Substitutions in a minibinder against a bacterial histidine kinase

The target is a bacterial histidine kinase, possibly a single domain of it.

Target sequence: MNILVIDDDAAVRKFICTTLLREHHTVLEADNGKTGLQMLAQHPEVELMVTDLIMPEKEGIETIMEARQSHPDLKIVAMSGGGKVGPENYLVLADALGANVTLKKPFSAQELLLSLKFMA

Starting binder sequence: SNLTPAEKKERNKAMLDIIMAARKIYIRKMKRTLNAGGAMSAKEKLASLERMLKHINKLAQIIIDYEIDPNDPDTIKFFKFQKDFKALVKKHQ

Folding the sequences together gives this model.
Amino acid sequence: MNILVIDDDAAVRKFICTTLLREHHTVLEADNGKTGLQMLAQHPEVELMVTDLIMPEKEGIETIMEARQSHPDLKIVAMSGGGKVGPENYLVLADALGANVTLKKPFSAQELLLSLKFMA
Amino acid sequence: SNLTPAEKKERNKAMLDIIMAARKIYIRKMKRTLNAGGAMSAKEKLASLERMLKHINKLAQIIIDYEIDPNDPDTIKFFKFQKDFKALVKKHQ
């Protein structure tokens, strides 16, 4: 699959990208939502977006909502720290915001790959 | 679930904070849609507003289902926003 990865944490972004490349995906990277949305517009081949839900300045929420508005069929995985909301409650919020799946940080390579399978 | 009443209140406030952040973004998207001029047809504007309303309704239902404090000023503000948005969509139909 052609996958766009958006996360401002370089270590998390590298882990995600390395995991996806090992599984023979094509990967594009952005370190913020604005750049990610620009890349999404420039790369119509992108089938799936993995983005942080809560980034500095609430950028993750806006990124998901903007991407869904412009790409009704795009598959969206929202990543989040989980915190006070909890994983099941993140799924409820992510659906309301236009994401398909939520992935709680920290996550394993297996958890990442399983999240992609449930959207296929 | 195993959440204490205090943990449920803390979870509910965190959820409400996310819902209120989404409200601010929907207000901005609504204004951009209404001010799009000739860049969007009337049909395209309505479809965009209807898609936003579906998400806004889901957020309102989350407030109801989780029994988030109905007297919280943010809860009151979100339901007023939902009501106003429904009226806006109806006006463009």

All structures and binding changes described here are computational predictions, not experimental observations.

(1) The model estimates that changing binder aspartate 17 to glutamate leaves binding about equal to that of the starting design, the initial baseline. Asp17, in helix 1, has no stable target contact, and the longer Glu17 only grazes target Lys58. Binder Ser48 gains a backbone hydrogen bond with target Gln69, but there is no evident benefit and the substitution is not kept.

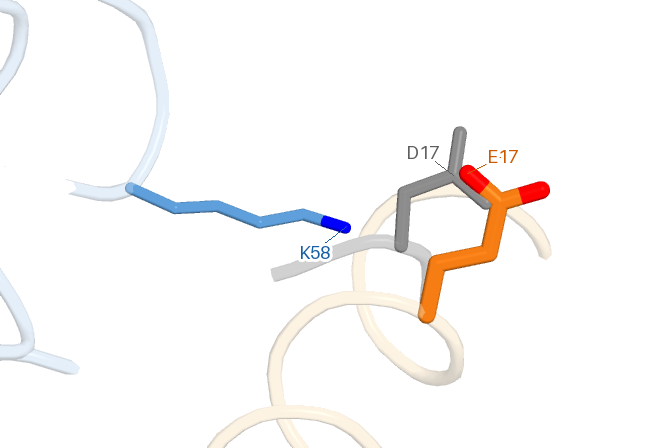
Binder aspartate 17 to glutamate beside target Lys58, with the old side chain in gray, the new one in orange and the target in blue. Throughout, dashed lines are the polar contacts of just the one model drawn; a bond that most other predictions lack is treated as absent in the text.

(2) If we change binder phenylalanine 79 to methionine, we expect steady binding. Neither side chain engages the target from this helix 3 position, which probably explains why one hydrophobic residue can replace the other. The baseline stays.

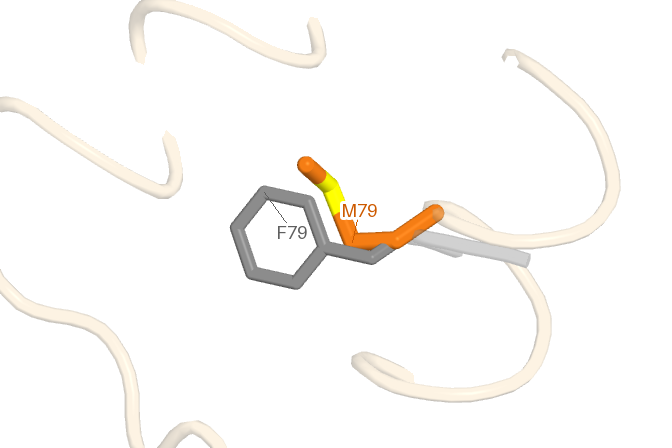
Binder phenylalanine 79 to methionine, with no target residue near enough to draw.

(3) Carrying histidine 92 to methionine, the binder is predicted to bind much as the baseline does. This helix 3 site has no lasting target contact before or after, so the more hydrophobic side chain adds nothing to the interface. His92 is retained.

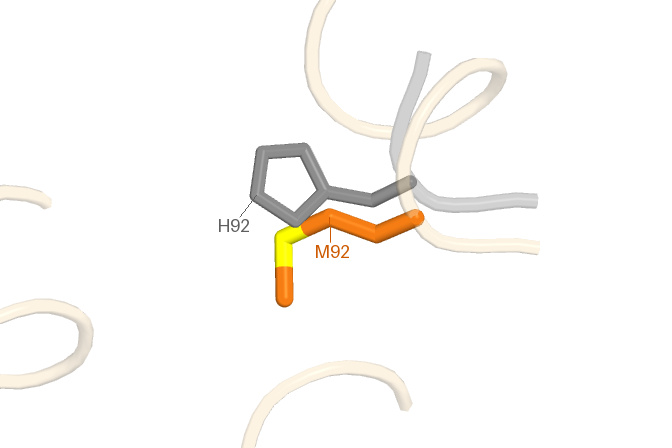
Binder histidine 92 to methionine, with no target residue within drawing range.

(4) The mutant combining aspartate 17 to glutamate with tyrosine 66 to phenylalanine shows reduced predicted binding. Binder Glu17 does not engage the target here. In helix 2, Phe66 still rests against target Asn89 but lacks the hydroxyl through which tyrosine can hydrogen-bond to it. The hydrogen bond from binder Ser48 to target Gln69 also disappears. Since Glu17 alone is neutral, Phe66 or the pairing is the likely liability in this setting. Neither substitution is kept.

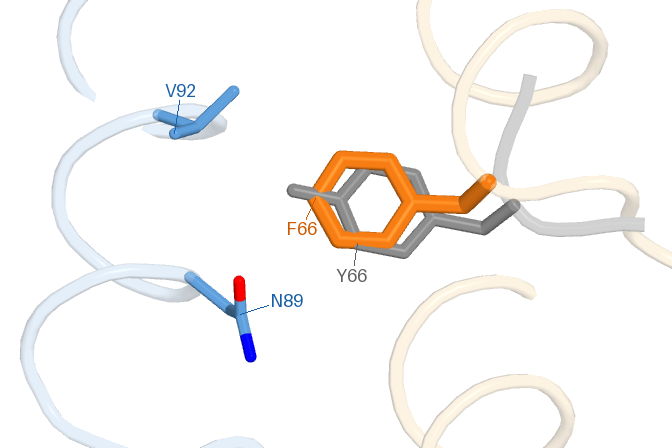
Binder tyrosine 66 to phenylalanine, with target Asn89 and Val92.

(5) With lysine 24 to glutamate, the binder may well bind just as before, according to the model. This helix 1 position forms no persistent target contact with either charge. Nearby, binder Ala21 comes to lie against target Lys58 without apparent advantage, and the baseline stands.

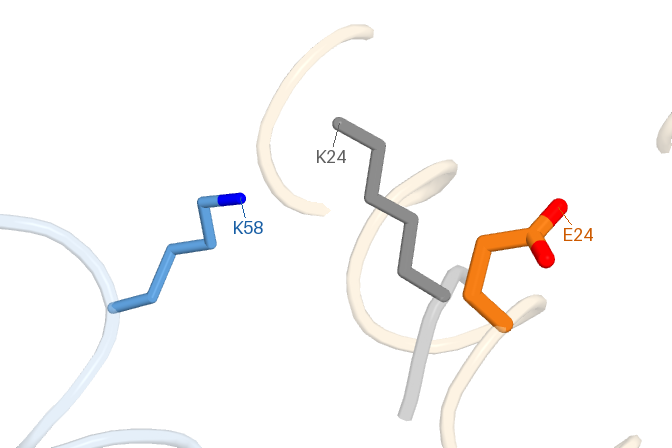
Binder lysine 24 to glutamate, with target Lys58.

(6) The model estimates that changing binder serine 48 to asparagine has little effect on binding. Ser48, in helix 2, hydrogen-bonds to target Gln69, whereas the larger Asn48 merely brushes it. That bond appears dispensable, perhaps because water can satisfy these polar groups about as well. The baseline keeps Ser48.

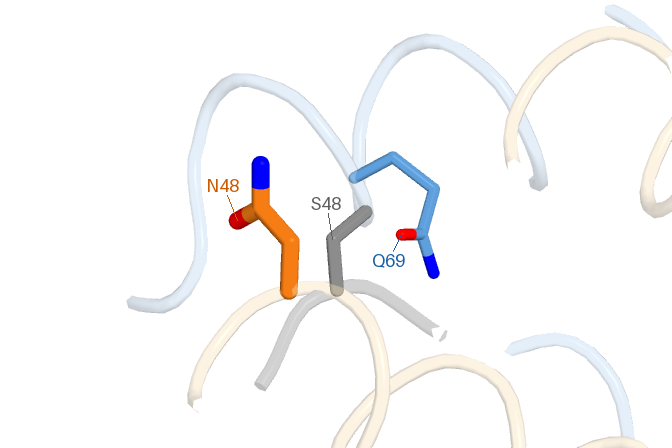
Binder serine 48 to asparagine, with target Gln69.

(7) If we change binder isoleucine 18 to valine, predicted binding holds steady. Ile18, in helix 1, sits against target Leu93, and Val18 meets both Leu93 and Ile61 of the target. This hydrophobic patch seems to accept either branched side chain, and the substitution is not adopted.

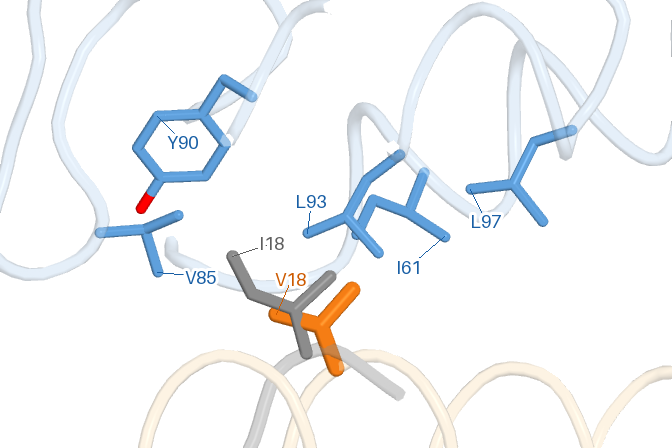
Binder isoleucine 18 to valine, with target Ile61, Val85, Tyr90, Leu93 and Leu97.

(8) Carrying lysine 29 to glutamine and tyrosine 66 to phenylalanine, the mutant is predicted to be a far stronger binder than the baseline. In helix 1, Lys29 forms a salt bridge with target Glu66 and lies against target Gln69. Gln29 preserves the Gln69 contact and hydrogen-bonds to Glu66 and to the backbone of target Met65. Binder Thr33 also gains a hydrogen bond to Gln69. Binder Phe66 gives up the hydrogen bond to target Asn89 but packs against both that residue and target Val92.

A neutral amide may fit this polar site better than a charged amine, while the phenyl ring suits a valine neighbor. However, Phe66 also occurs in the unfavorable mutant 4, and Gln29 is not tested alone, so the gain can be assigned only to the pair. Both substitutions enter the new baseline.

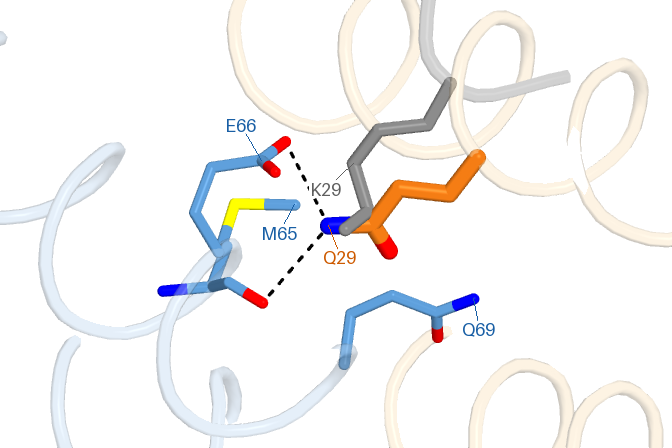
Binder lysine 29 to glutamine, with target Met65, Glu66 and Gln69.

(9) The alanine 21 to tyrosine mutant shows improved binding in the model. The small Ala21 in binder helix 1 has no stable contact, but Tyr21 reaches target Lys58, Ile61 and Glu62 and hydrogen-bonds to Glu62. Tyrosine plausibly suits this mixed surface because its ring covers nonpolar atoms while its hydroxyl can donate to a carboxylate. Tyr21 joins Gln29 and Phe66 in the baseline.

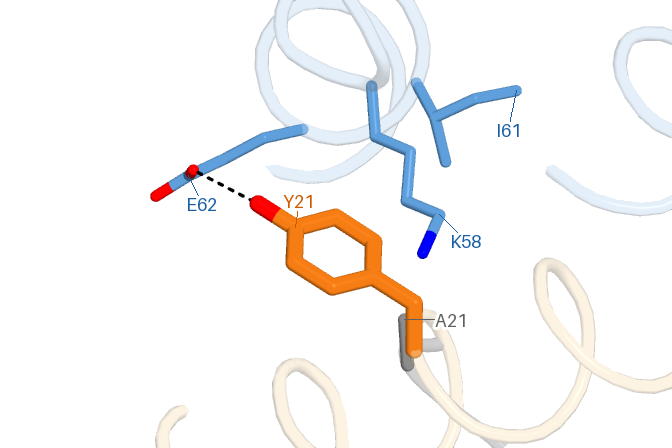
Binder alanine 21 to tyrosine, with target Lys58, Ile61 and Glu62.

(10) With isoleucine 18 to threonine and phenylalanine 66 to leucine, the binder is expected to hold the target about as before. Thr18 maintains contact with target Ile61 and Leu93 but loses Tyr90. Leu66 leaves target Val92 and only skims Asn89. Binder Arg11 gains packing against target Val85, which may offset some of these losses. The baseline is unchanged.

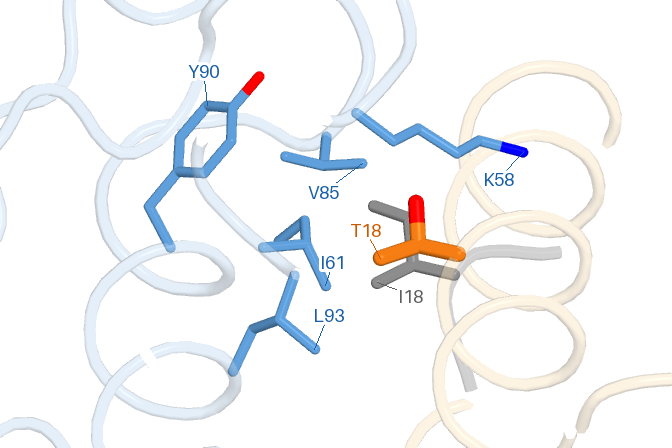
Binder isoleucine 18 to threonine, with target Lys58, Ile61, Val85, Tyr90 and Leu93.

(11) The model estimates that changing binder histidine 55 to isoleucine greatly diminishes binding. His55, in helix 2, hydrogen-bonds to the backbone of target Ala96 and rests on target Leu97. Isoleucine retains the Leu97 contact, but its side chain cannot hydrogen-bond. Binder Tyr26 and Phe66 also lose their respective contacts with target Leu97 and Val92, suggesting that histidine helps seat the surrounding interface. His55 stays.

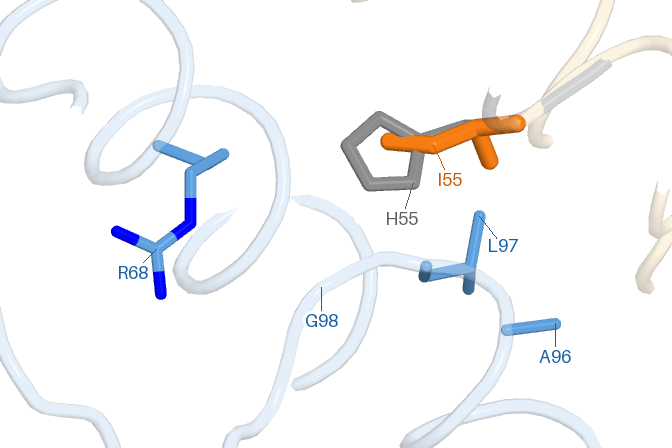
Binder histidine 55 to isoleucine, with target Arg68, Ala96, Leu97 and Gly98.

(12) If we change both methionine 15 and phenylalanine 66 of the binder to alanine, we expect looser binding. Met15, in helix 1, spans target Val85, Asn89 and Leu93, whereas Ala15 hardly reaches Val85. Ala66 loses target Val92, and binder Tyr26 loses target Leu97. Binder Arg11 gains contact with target Val85, and binder Lys58 forms a salt bridge with target Asp95, but these apparently cannot replace the missing hydrophobic bulk. The two substitutions' effects are not separated, and both are discarded.

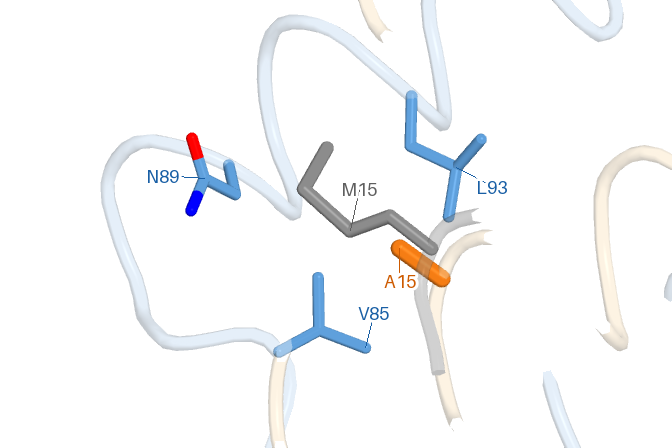
Binder methionine 15 to alanine, with target Val85, Asn89 and Leu93.

(13) Carrying arginine 28 to tyrosine and glutamine 29 to asparagine, the mutant is predicted to be a weaker binder than the baseline. Arg28, in helix 1, forms salt bridges with target Glu62 and Glu66, while the uncharged Tyr28 only grazes Glu66. Asn29 still meets target Gln69 but seems too short to hydrogen-bond to Glu66 or the target Met65 backbone. Packing is also lost between binder Tyr21 and target Glu62, and between binder Phe66 and target Val92. Either substitution could be responsible, and neither is kept.

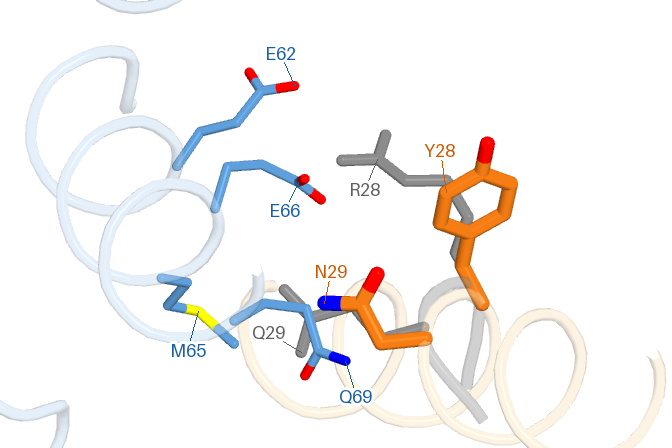
Binder arginine 28 to tyrosine and glutamine 29 to asparagine, with target Glu62, Met65, Glu66 and Gln69.

(14) The mutant with isoleucine 25 to glutamate and isoleucine 62 to leucine shows sharply reduced predicted binding. Ile25, in helix 1, lies against target Glu62 and Met65. Glu25 still touches Met65 but brings a negative charge close to target Glu62 and Glu66. Target Glu62 loses its packing with binder Tyr21 and its salt bridge with Arg28, and target Glu66 loses its hydrogen bond with binder Gln29. In helix 2, Leu62 preserves the contacts with target Val92 and Leu93. Charge repulsion is a plausible explanation, although neither substitution is tested alone. The baseline stands.

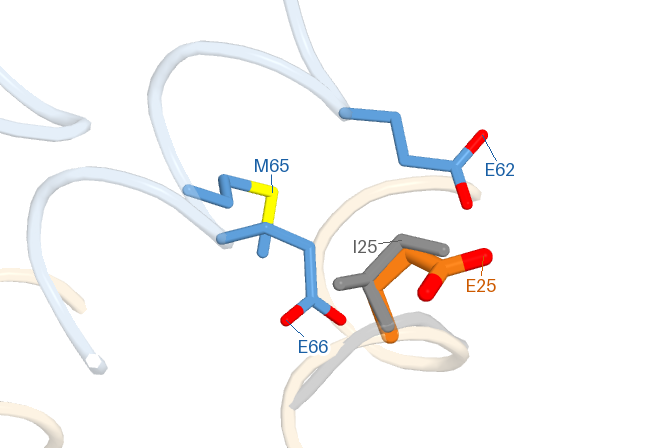
Binder isoleucine 25 to glutamate, with target Glu62, Met65 and Glu66.

(15) With arginine 32 to methionine and arginine 51 to leucine, the binder may well bind less avidly, the model predicts. In helix 1, Met32 forfeits the salt bridge to target Glu66 and finds no stable replacement. In helix 2, Leu51 contacts target Arg68 instead of Pro72. Binder Met52 gains packing against target Gln69, while Phe66 loses target Val92. Removing positive charge near the acidic patch may contribute, but the individual effects are unresolved. Both arginines are retained.

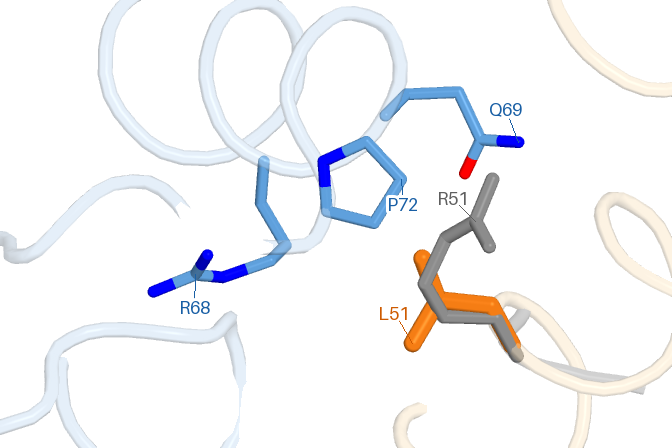
Binder arginine 51 to leucine, with target Arg68, Gln69 and Pro72.

(16) The model estimates that changing binder alanine 22 to aspartate severely diminishes binding. Ala22, in helix 1, sits against target Met65. The mutant cannot be placed reliably on the target, so its contacts are unknown. A reasonable inference is that a larger, charged group is costly to bury against this nonpolar surface. Ala22 stays.

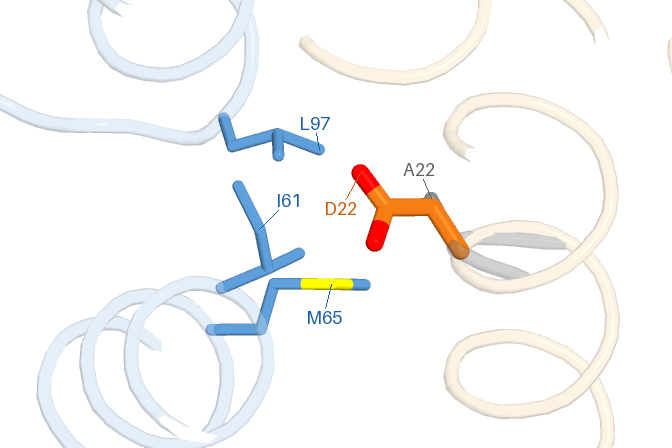
Binder alanine 22 to aspartate, superimposed on the baseline pose, with target Ile61, Met65 and Leu97.

(17) If we change binder methionine 52 to valine and lysine 58 to leucine, we expect much looser binding. Both sites are in helix 2. Before and after, position 52 lightly touches target Gln69 and position 58 rests on target Ala96, so the contacts do not explain the decline. Neither substitution is adopted.

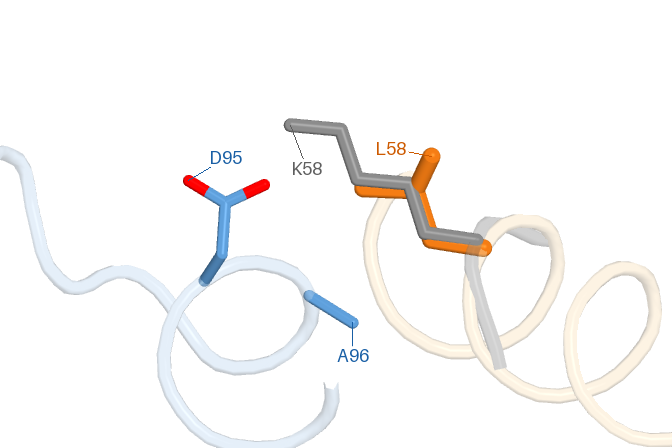
Binder lysine 58 to leucine, with target Asp95 and Ala96.

The best design overall is mutant 9, which carries alanine 21 to tyrosine, lysine 29 to glutamine and tyrosine 66 to phenylalanine. It is predicted to bind far better than the starting design, and its interface is modelled with confidence.

Final binder sequence: SNLTPAEKKERNKAMLDIIMYARKIYIRQMKRTLNAGGAMSAKEKLASLERMLKHINKLAQIIIDFEIDPNDPDTIKFFKFQKDFKALVKKHQ

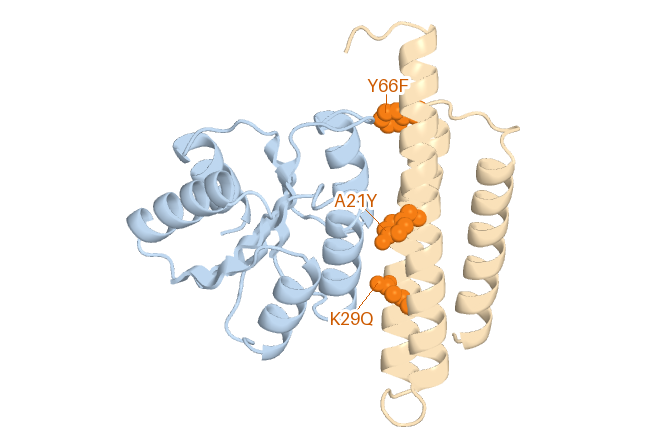
The final complex, with the target in pale blue, the binder in pale orange and the side chains that differ from the start as orange spheres.

The predictions favor a binder whose first two helices cover the target's hydrophobic surface at Ile61, Met65, Val92, Leu93, Ala96 and Leu97. Binder Met15, Ile18, Ile19, Ile25, Tyr26, Leu59, Ile62 and Phe66 supply this packing, along with a small nonpolar residue at 22 and a tyrosine at 21 that also bonds to target Glu62. Around this core, the favored design has side chains that hydrogen-bond to the target backbone: histidine at 55 and glutamine at 29, the latter paired with Phe66. Arginines at binder positions 28 and 32 complement the target's acidic Glu62 and Glu66 patch.

The predictions argue against aspartate at binder position 22 and against trading His55 for a purely aliphatic side chain. Evidence from paired substitutions, which is less specific, also disfavors negative charge at 25, truncating 15 and 66, removing the interface arginines at 28, 32 and 51, shortening Gln29, and combining Val52 with Leu58. Binder positions 17, 18, 24, 48, 79 and 92 tolerate the single substitutions tried, with no predicted gain.